User: The target is an SH3b domain-containing protein from Streptomyces termitum, possibly just one domain of it, and the binder is a nanobody.

Target sequence: MAVKYYPVAPGYRLNVRSGPGTHYPVVRVLAEGATVPVHCQKPGEWVTGPYGTSCVWDSIGAGQYVSDSYVRTGSDGYVAPRCA

Starting nanobody: QVQLVESGGSLVQPGGSLRLSCAASGRTLSDYTVGWFRQAPGKEREFVAAISWIGGLTNYADSAKGRFTLSRDNTKNTVYLQMNSLKPDDTAVYYCAATSSVRGGRREERYDYWGQGTQVTVSS

Predicted complex (target, then binder):
Amino acid sequence: MAVKYYPVAPGYRLNVRSGPGTHYPVVRVLAEGATVPVHCQKPGEWVTGPYGTSCVWDSIGAGQYVSDSYVRTGSDGYVAPRCA
Amino acid sequence: QVQLVESGGSLVQPGGSLRLSCAASGRTLSDYTVGWFRQAPGKEREFVAAISWIGGLTNYADSAKGRFTLSRDNTKNTVYLQMNSLKPDDTAVYYCAATSSVRGGRREERYDYWGQGTQVTVSS
Repeated sequence: MAVKYYPVAPGYRLNVRSGPGTHYPVVRVLAEGATVPVHCQKPGEWVTGPYGTSCVWDSIGAGQYVSDSYVRTGSDGYVAPRCA
Repeated sequence: QVQLVESGGSLVQPGGSLRLSCAASGRTLSDYTVGWFRQAPGKEREFVAAISWIGGLTNYADSAKGRFTLSRDNTKNTVYLQMNSLKPDDTAVYYCAATSSVRGGRREERYDYWGQGTQVTVSS
């Protein structure tokens, strides 16, 4: 099935990292109002965001990760397969 | 269902060390975060530390940073809390808990499974 898109938390710009943590380089920055494709999810660095404190990171493309704590999935669980 | 059993609580002197264990049974913890909470007499239960089972990634309360280390043993389905440089303020009942919440790992109300608690007393 097609990958689902979710919005970034309202009012936030969001760093996209090359890996699942804030010590990985920022590869681009998503503008307010962006939506992202969540291809898979994996654990990484714990981050506190508007939706809580989470170690889950969302893969939104090759070498592109965002913290799940900033993504409005509407769920307190996983919404995509775990990354391989 | 997940069943959690804490052990290792004891009386120790200030500056001492203690290792708490939380053994899980019933199912694997692969989608869970395991957390430690503590409750001192007359106080609300407070977050101490959490570990995501996949990846073994830890998050600590400020009061625990630098003194406590949380780890897991996949082969024994067990989580360990190593507590060093213990102070009288660390005296409490320590609870192990598990949650499948990906965003609620620091919030006790998001934890579905709880152990019985183990008493830690730090006194001369």

What is the site like?

Reply: It spans strands and loops of the target, with nonpolar P43, W46, V56 and Y78, acidic D68 and D76, and basic R82. Numbering is sequential along each chain, not an antibody scheme. All structures and outcomes here come from a prediction model, so real binding may differ.

User: Each swap is in the nanobody, made on the best design so far. What does S101->Q do in CDR3, where serine hydrogen-bonds to target D76?

Reply: Predicted affinity is far lower. No reliable pose emerges, perhaps because glutamine is too long for that bond. Serine stays.

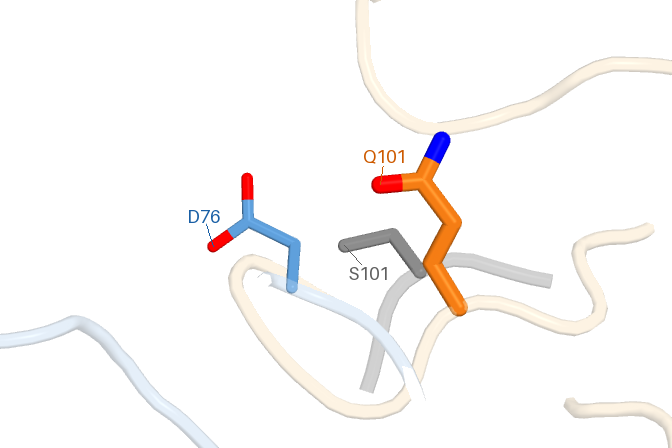
S101->Q near target D76, with the old side chain gray, the new one orange and target residues blue. Dashes in these pictures mark polar contacts in a single prediction; the discussion ignores those that don't recur across predictions.

User: And S30->D in CDR1? The serine has no steady target contact.

Reply: Predicted affinity is about the same. Aspartate only grazes target R82, apparently too little for the opposite charges to matter. It is not kept.

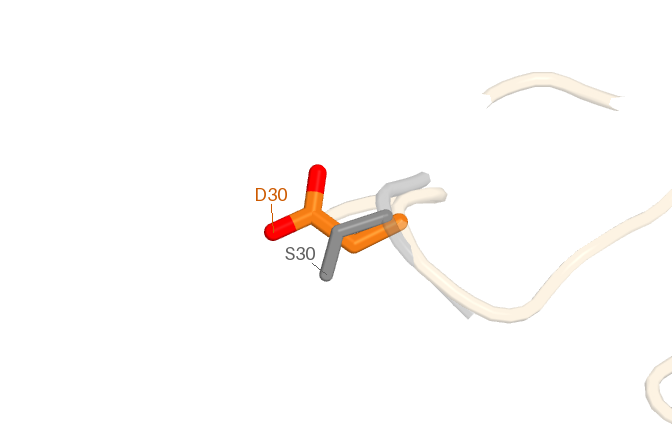
S30->D, with no target residue close enough to draw.

User: T58 in CDR2 brushes target W46. What about T58->F?

Reply: That is expected to hurt greatly. The model cannot place this mutant confidently, and so faint an original contact does not explain why.

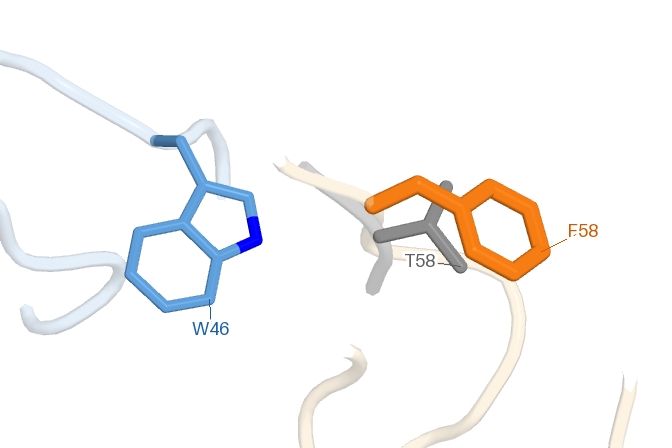
T58->F beside target W46.

User: A50 in CDR2 rests against target W46. How does A50->M fare?

Reply: Predicted affinity hardly moves, so alanine stays. Methionine still meets target W46, and binder L57 and T58 gain contacts, but binder T33 loses its own with that tryptophan. These changes may cancel.

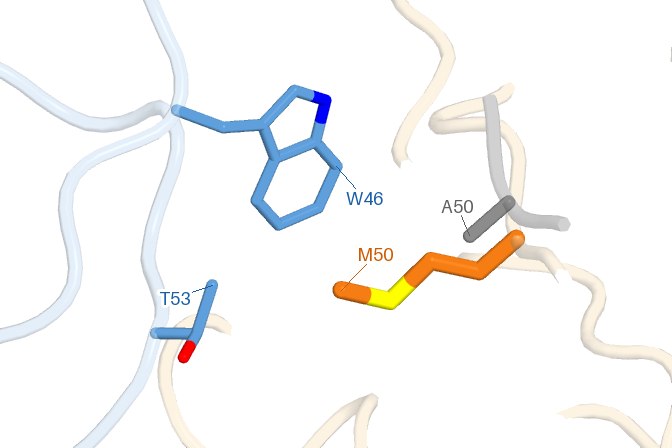
A50->M with target W46 and T53.

User: In CDR3, R103 lies against target Y51, forms a salt bridge with D68, and hydrogen-bonds to T73 and the backbones of T53, D68 and V71. What about R103->H?

Reply: Predicted affinity increases, making this the best design so far. Histidine gives up the salt bridge and the bonds to target V71 and T73, but hydrogen-bonds to both D68 and D76. Binder V102 also engages target D76 more fully. A compact polar ring may fit between these acids better than a long charged chain.

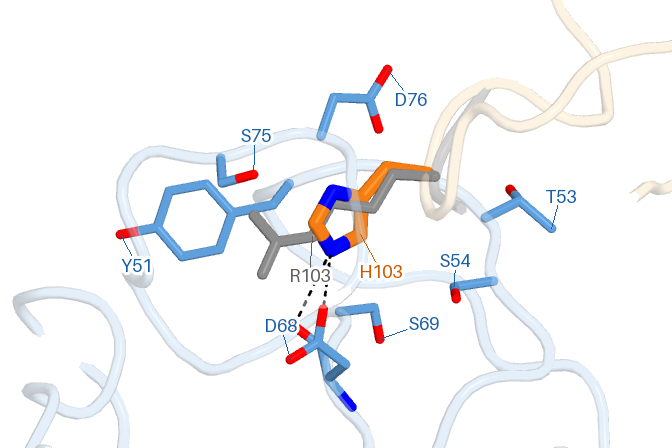
R103->H among target Y51, T53, D68 and D76.

User: S52 in CDR2 only skims target W46 and C55. What does S52->F do?

Reply: It is expected to help, and joins H103 in the best design so far. The ring settles against target P43 and C55, probably covering nonpolar surface that serine leaves open.

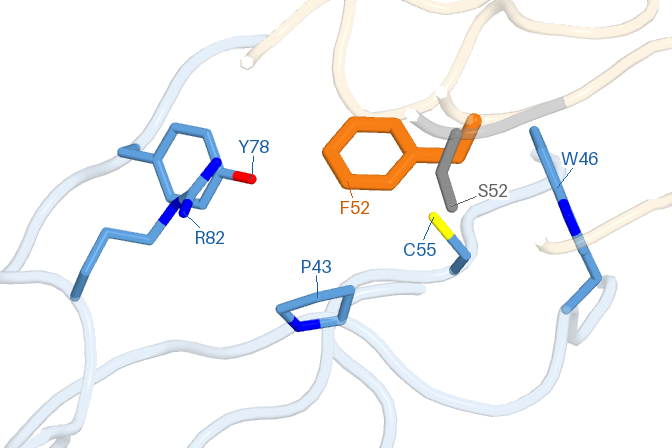
S52->F near target P43, W46 and C55.

User: V102 in CDR3 nestles against target V56, D76, G77 and Y78, with backbone bonds to S54 and D76. And V102->I?

Reply: Predicted affinity is lower, so valine stays. Isoleucine keeps most contacts but loses some with target D76, although binder G105 gains a backbone bond to target T53. The extra carbon may nudge the loop out of place.

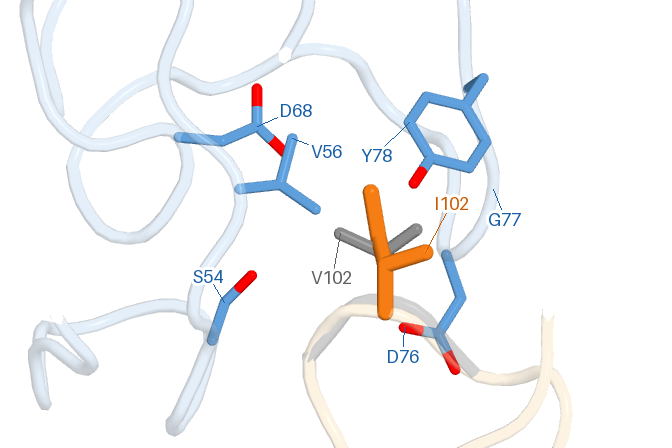
V102->I among target S54, V56, D76 and Y78.

User: What about F52->G, removing the ring that meets target P43 and C55?

Reply: Predicted affinity decreases sharply. Glycine makes only glancing contacts, and binder L57 loses target P43. Binder W53 now reaches target K42, P43 and Y78, but apparently cannot replace the ring.

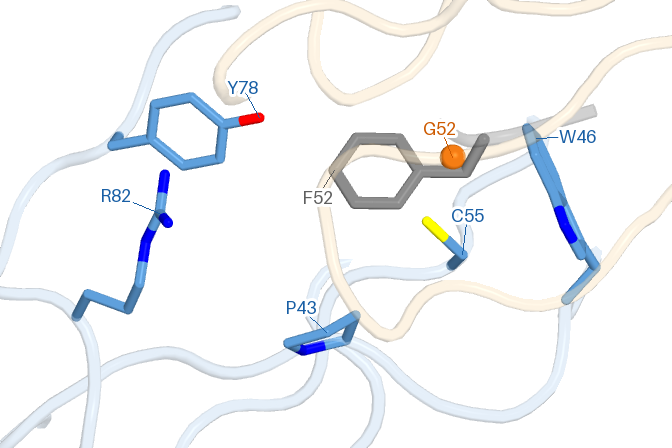
F52->G near target P43, W46 and C55.

User: L57 in CDR2 touches target P43 and G44, and its backbone bonds to W46. How about L57->V?

Reply: This swap is expected to hurt. Valine keeps the bond but sits against target W46 and C55 instead, likely too short to reach P43 and G44. Leucine stays.

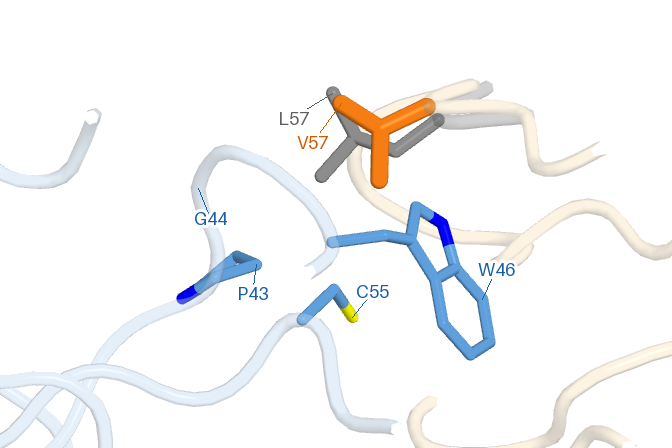
L57->V with target P43, G44, W46 and C55.

User: H103 contacts target Y51, G52 and T53 and bonds to D68 and D76. What happens with H103->T?

Reply: Predicted affinity is much lower. There is no dependable pose; threonine may be too short to link the two acids.

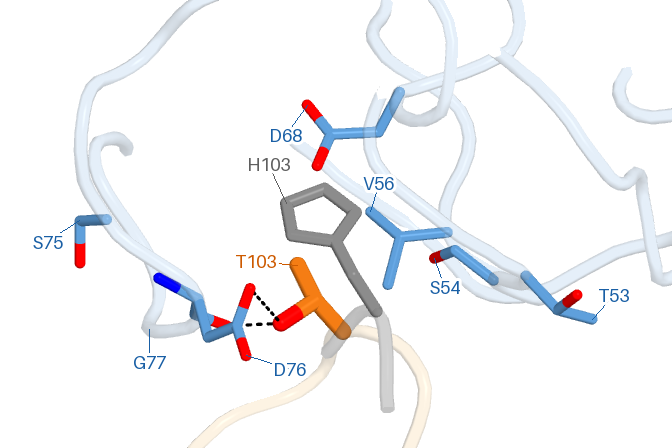
H103->T near target T53, D68 and D76.

User: N59 in CDR2 leans on target W46. What does N59->Y do?

Reply: Predicted affinity is essentially unchanged. Tyrosine keeps target W46, touches T53 and hydrogen-bonds to T48, while binder H103 loses target G52. The added contacts bring no net gain, and asparagine stays.

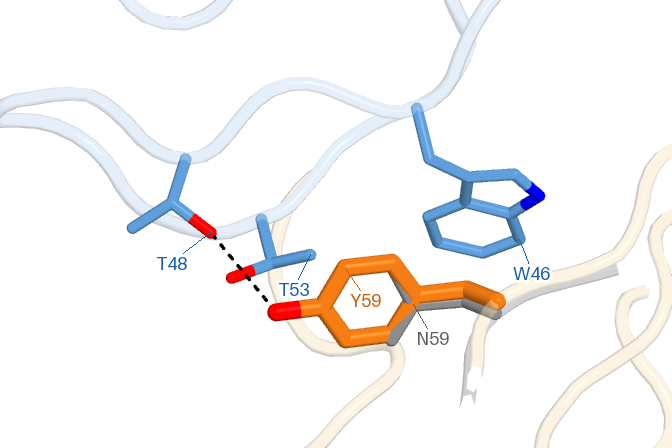
N59->Y with target W46, T48 and T53.

User: And V102->Q, where valine sits against target V56, G77 and Y78?

Reply: Predicted affinity falls steeply. Glutamine makes the same contacts, so they alone do not explain it. Burying a polar amide in a largely nonpolar spot may be the cost.

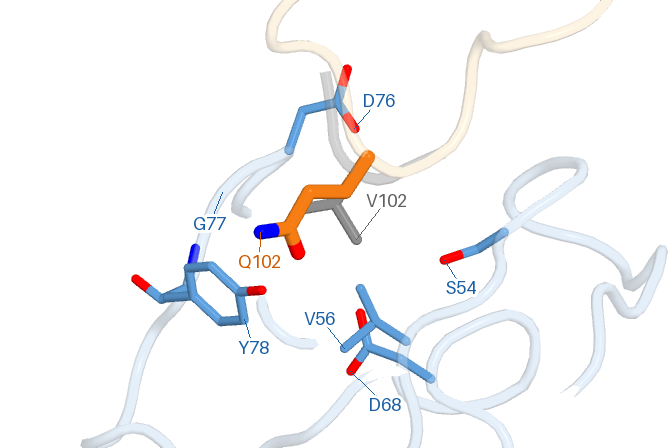
V102->Q among target V56, D76, G77 and Y78.

User: Does F52->V change things, with a smaller hydrophobic group where the ring meets target P43 and C55?

Reply: It is expected to hurt badly. No convincing pose is found, suggesting that this position needs shape and reach as well as hydrophobicity.

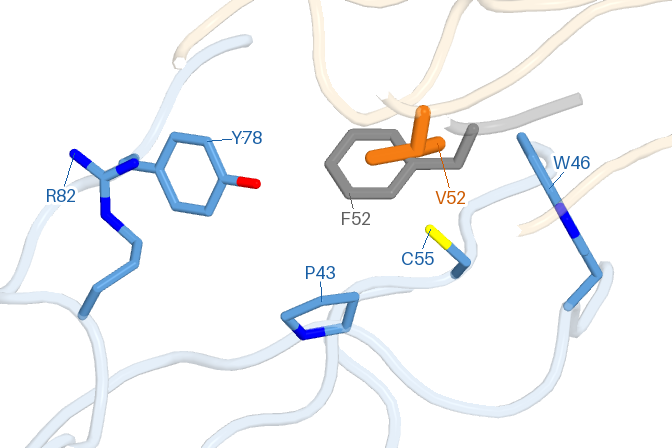
F52->V near target P43 and C55.

User: What about N59->W, at asparagine's contact with target W46?

Reply: Predicted affinity is far lower. The mutant has no trustworthy pose. Since tyrosine is tolerated, the broader double ring may exceed the available room.

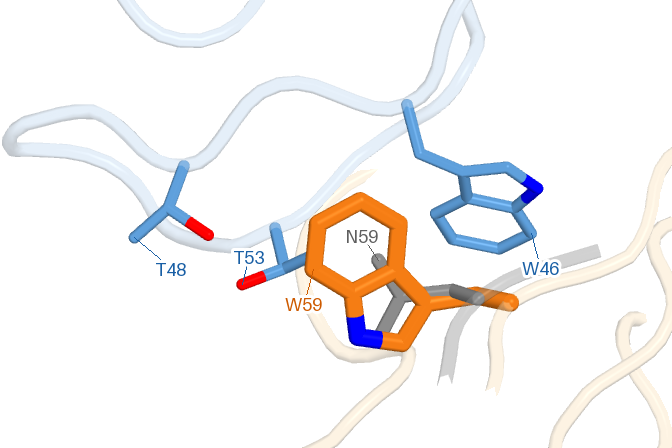
N59->W near target W46, T48 and T53.

User: And N59->S, at that same contact with target W46?

Reply: Here too, predicted affinity decreases greatly. Serine still touches the tryptophan, but binder V102 and H103 each lose a contact with target D76. A side chain this small may let the nanobody shift, disturbing CDR3.

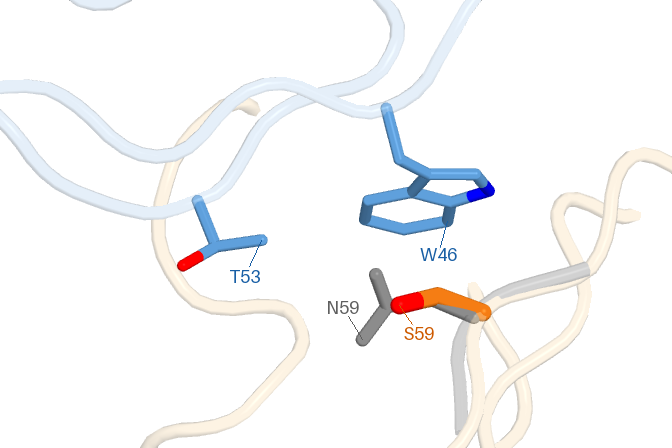
N59->S beside target W46 and T53.

User: R106 in CDR3 lies against target T53. How does R106->N fare?

Reply: It is expected to hurt severely. Asparagine and binder G105 both hydrogen-bond to target T53, yet binder V102 and H103 each lose a backbone bond to target D76. Arginine may help hold the loop in position, so it stays.

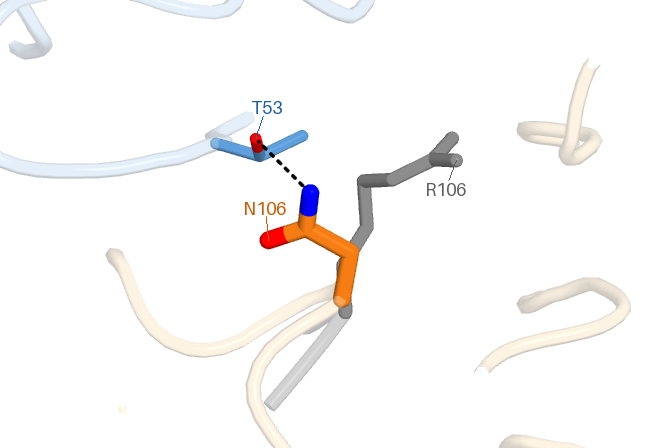
R106->N beside target T53.

User: What about H103->Y, where histidine bonds to target D68 and D76?

Reply: Predicted affinity drops a long way. The pose becomes uncertain; tyrosine's longer ring lacks histidine's nitrogens and probably cannot reproduce those bonds.

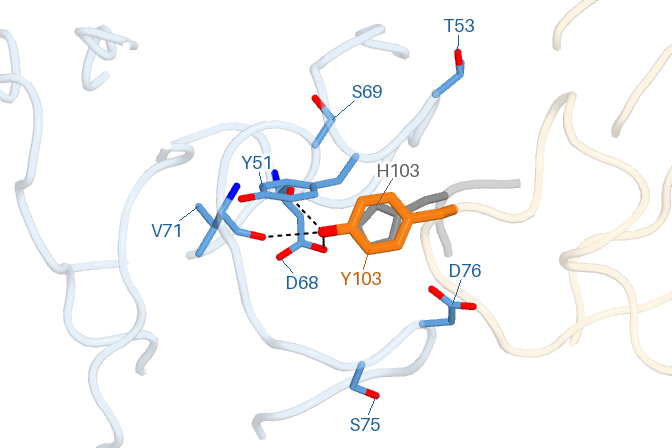
H103->Y among target Y51, D68 and D76.

User: And V102->W, in valine's spot against target V56, G77 and Y78?

Reply: Predicted affinity is much lower. The model finds no settled pose, consistent with a space too tight even for isoleucine.

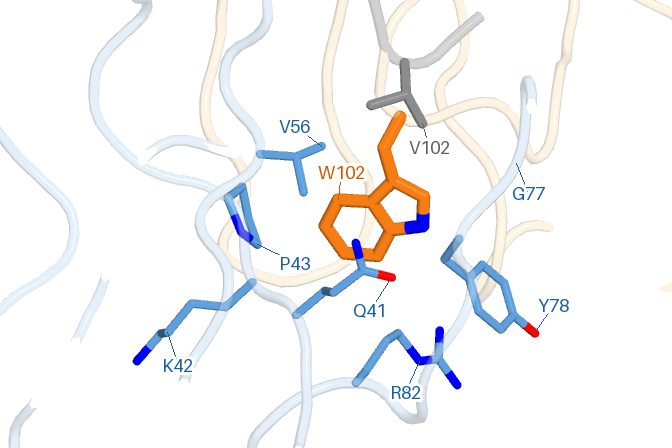
V102->W near target P43, V56, G77 and Y78.

User: What does L57->F do, where leucine touches target P43 and G44 and bonds through its backbone to W46?

Reply: Predicted affinity is higher, and this becomes the best design so far. Phenylalanine keeps the same partners, while binder H103 loses target G52. The contacts do not explain the gain, though a flat ring may cover the proline and glycine more fully.

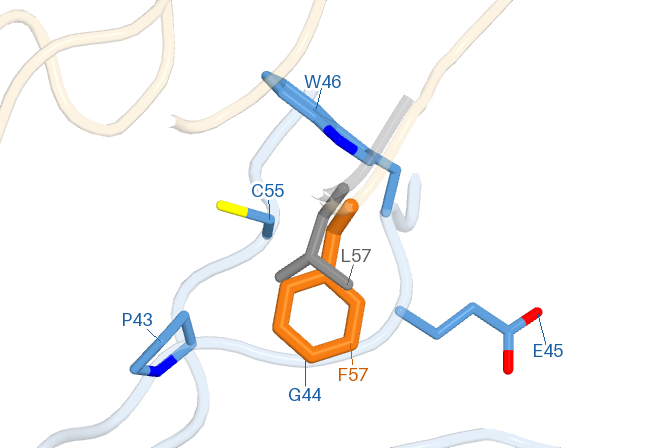
L57->F with target P43, G44 and W46.

User: Which design is best overall?

Reply: The one carrying S52->F + L57->F + R103->H. Its predicted affinity is far higher than the starting nanobody's, and its interface is modelled with confidence.

Final sequence: QVQLVESGGSLVQPGGSLRLSCAASGRTLSDYTVGWFRQAPGKEREFVAAIFWIGGFTNYADSAKGRFTLSRDNTKNTVYLQMNSLKPDDTAVYYCAATSSVHGGRREERYDYWGQGTQVTVSS

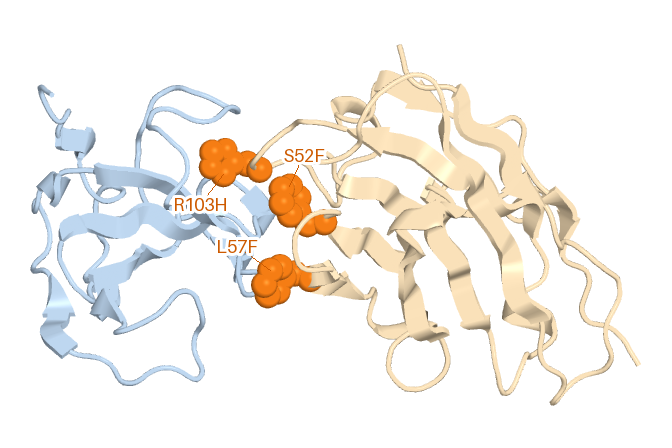
The final complex, with the target pale blue, the binder pale orange and the changed side chains as orange spheres.

User: So what does this target want from a binder?

Reply: The predictions favor aromatic cover from CDR2 and a closely fitted CDR3. Binder F52 and F57 cover the target's surface around P43, and smaller side chains fare worse at both positions. Binder T33, A50 and N59 flank target W46. Position 59 accepts asparagine or tyrosine, but neither serine nor tryptophan.

In CDR3, the predictions favor small, nonpolar valine at 102, against target V56 and Y78, and histidine at 103, bonding to target D68 and D76. Binder S101 and R106 are worth keeping. Salt bridges from binder D31 to target R82 and binder R110 to target D76 persist, though no swap tests them.

They argue against glutamine at 101, phenylalanine at 58, larger or polar side chains at 102, and threonine or tyrosine at 103. Above all, avoid loosening CDR3's hold on target D76, since new contacts elsewhere do not make up for that in these models.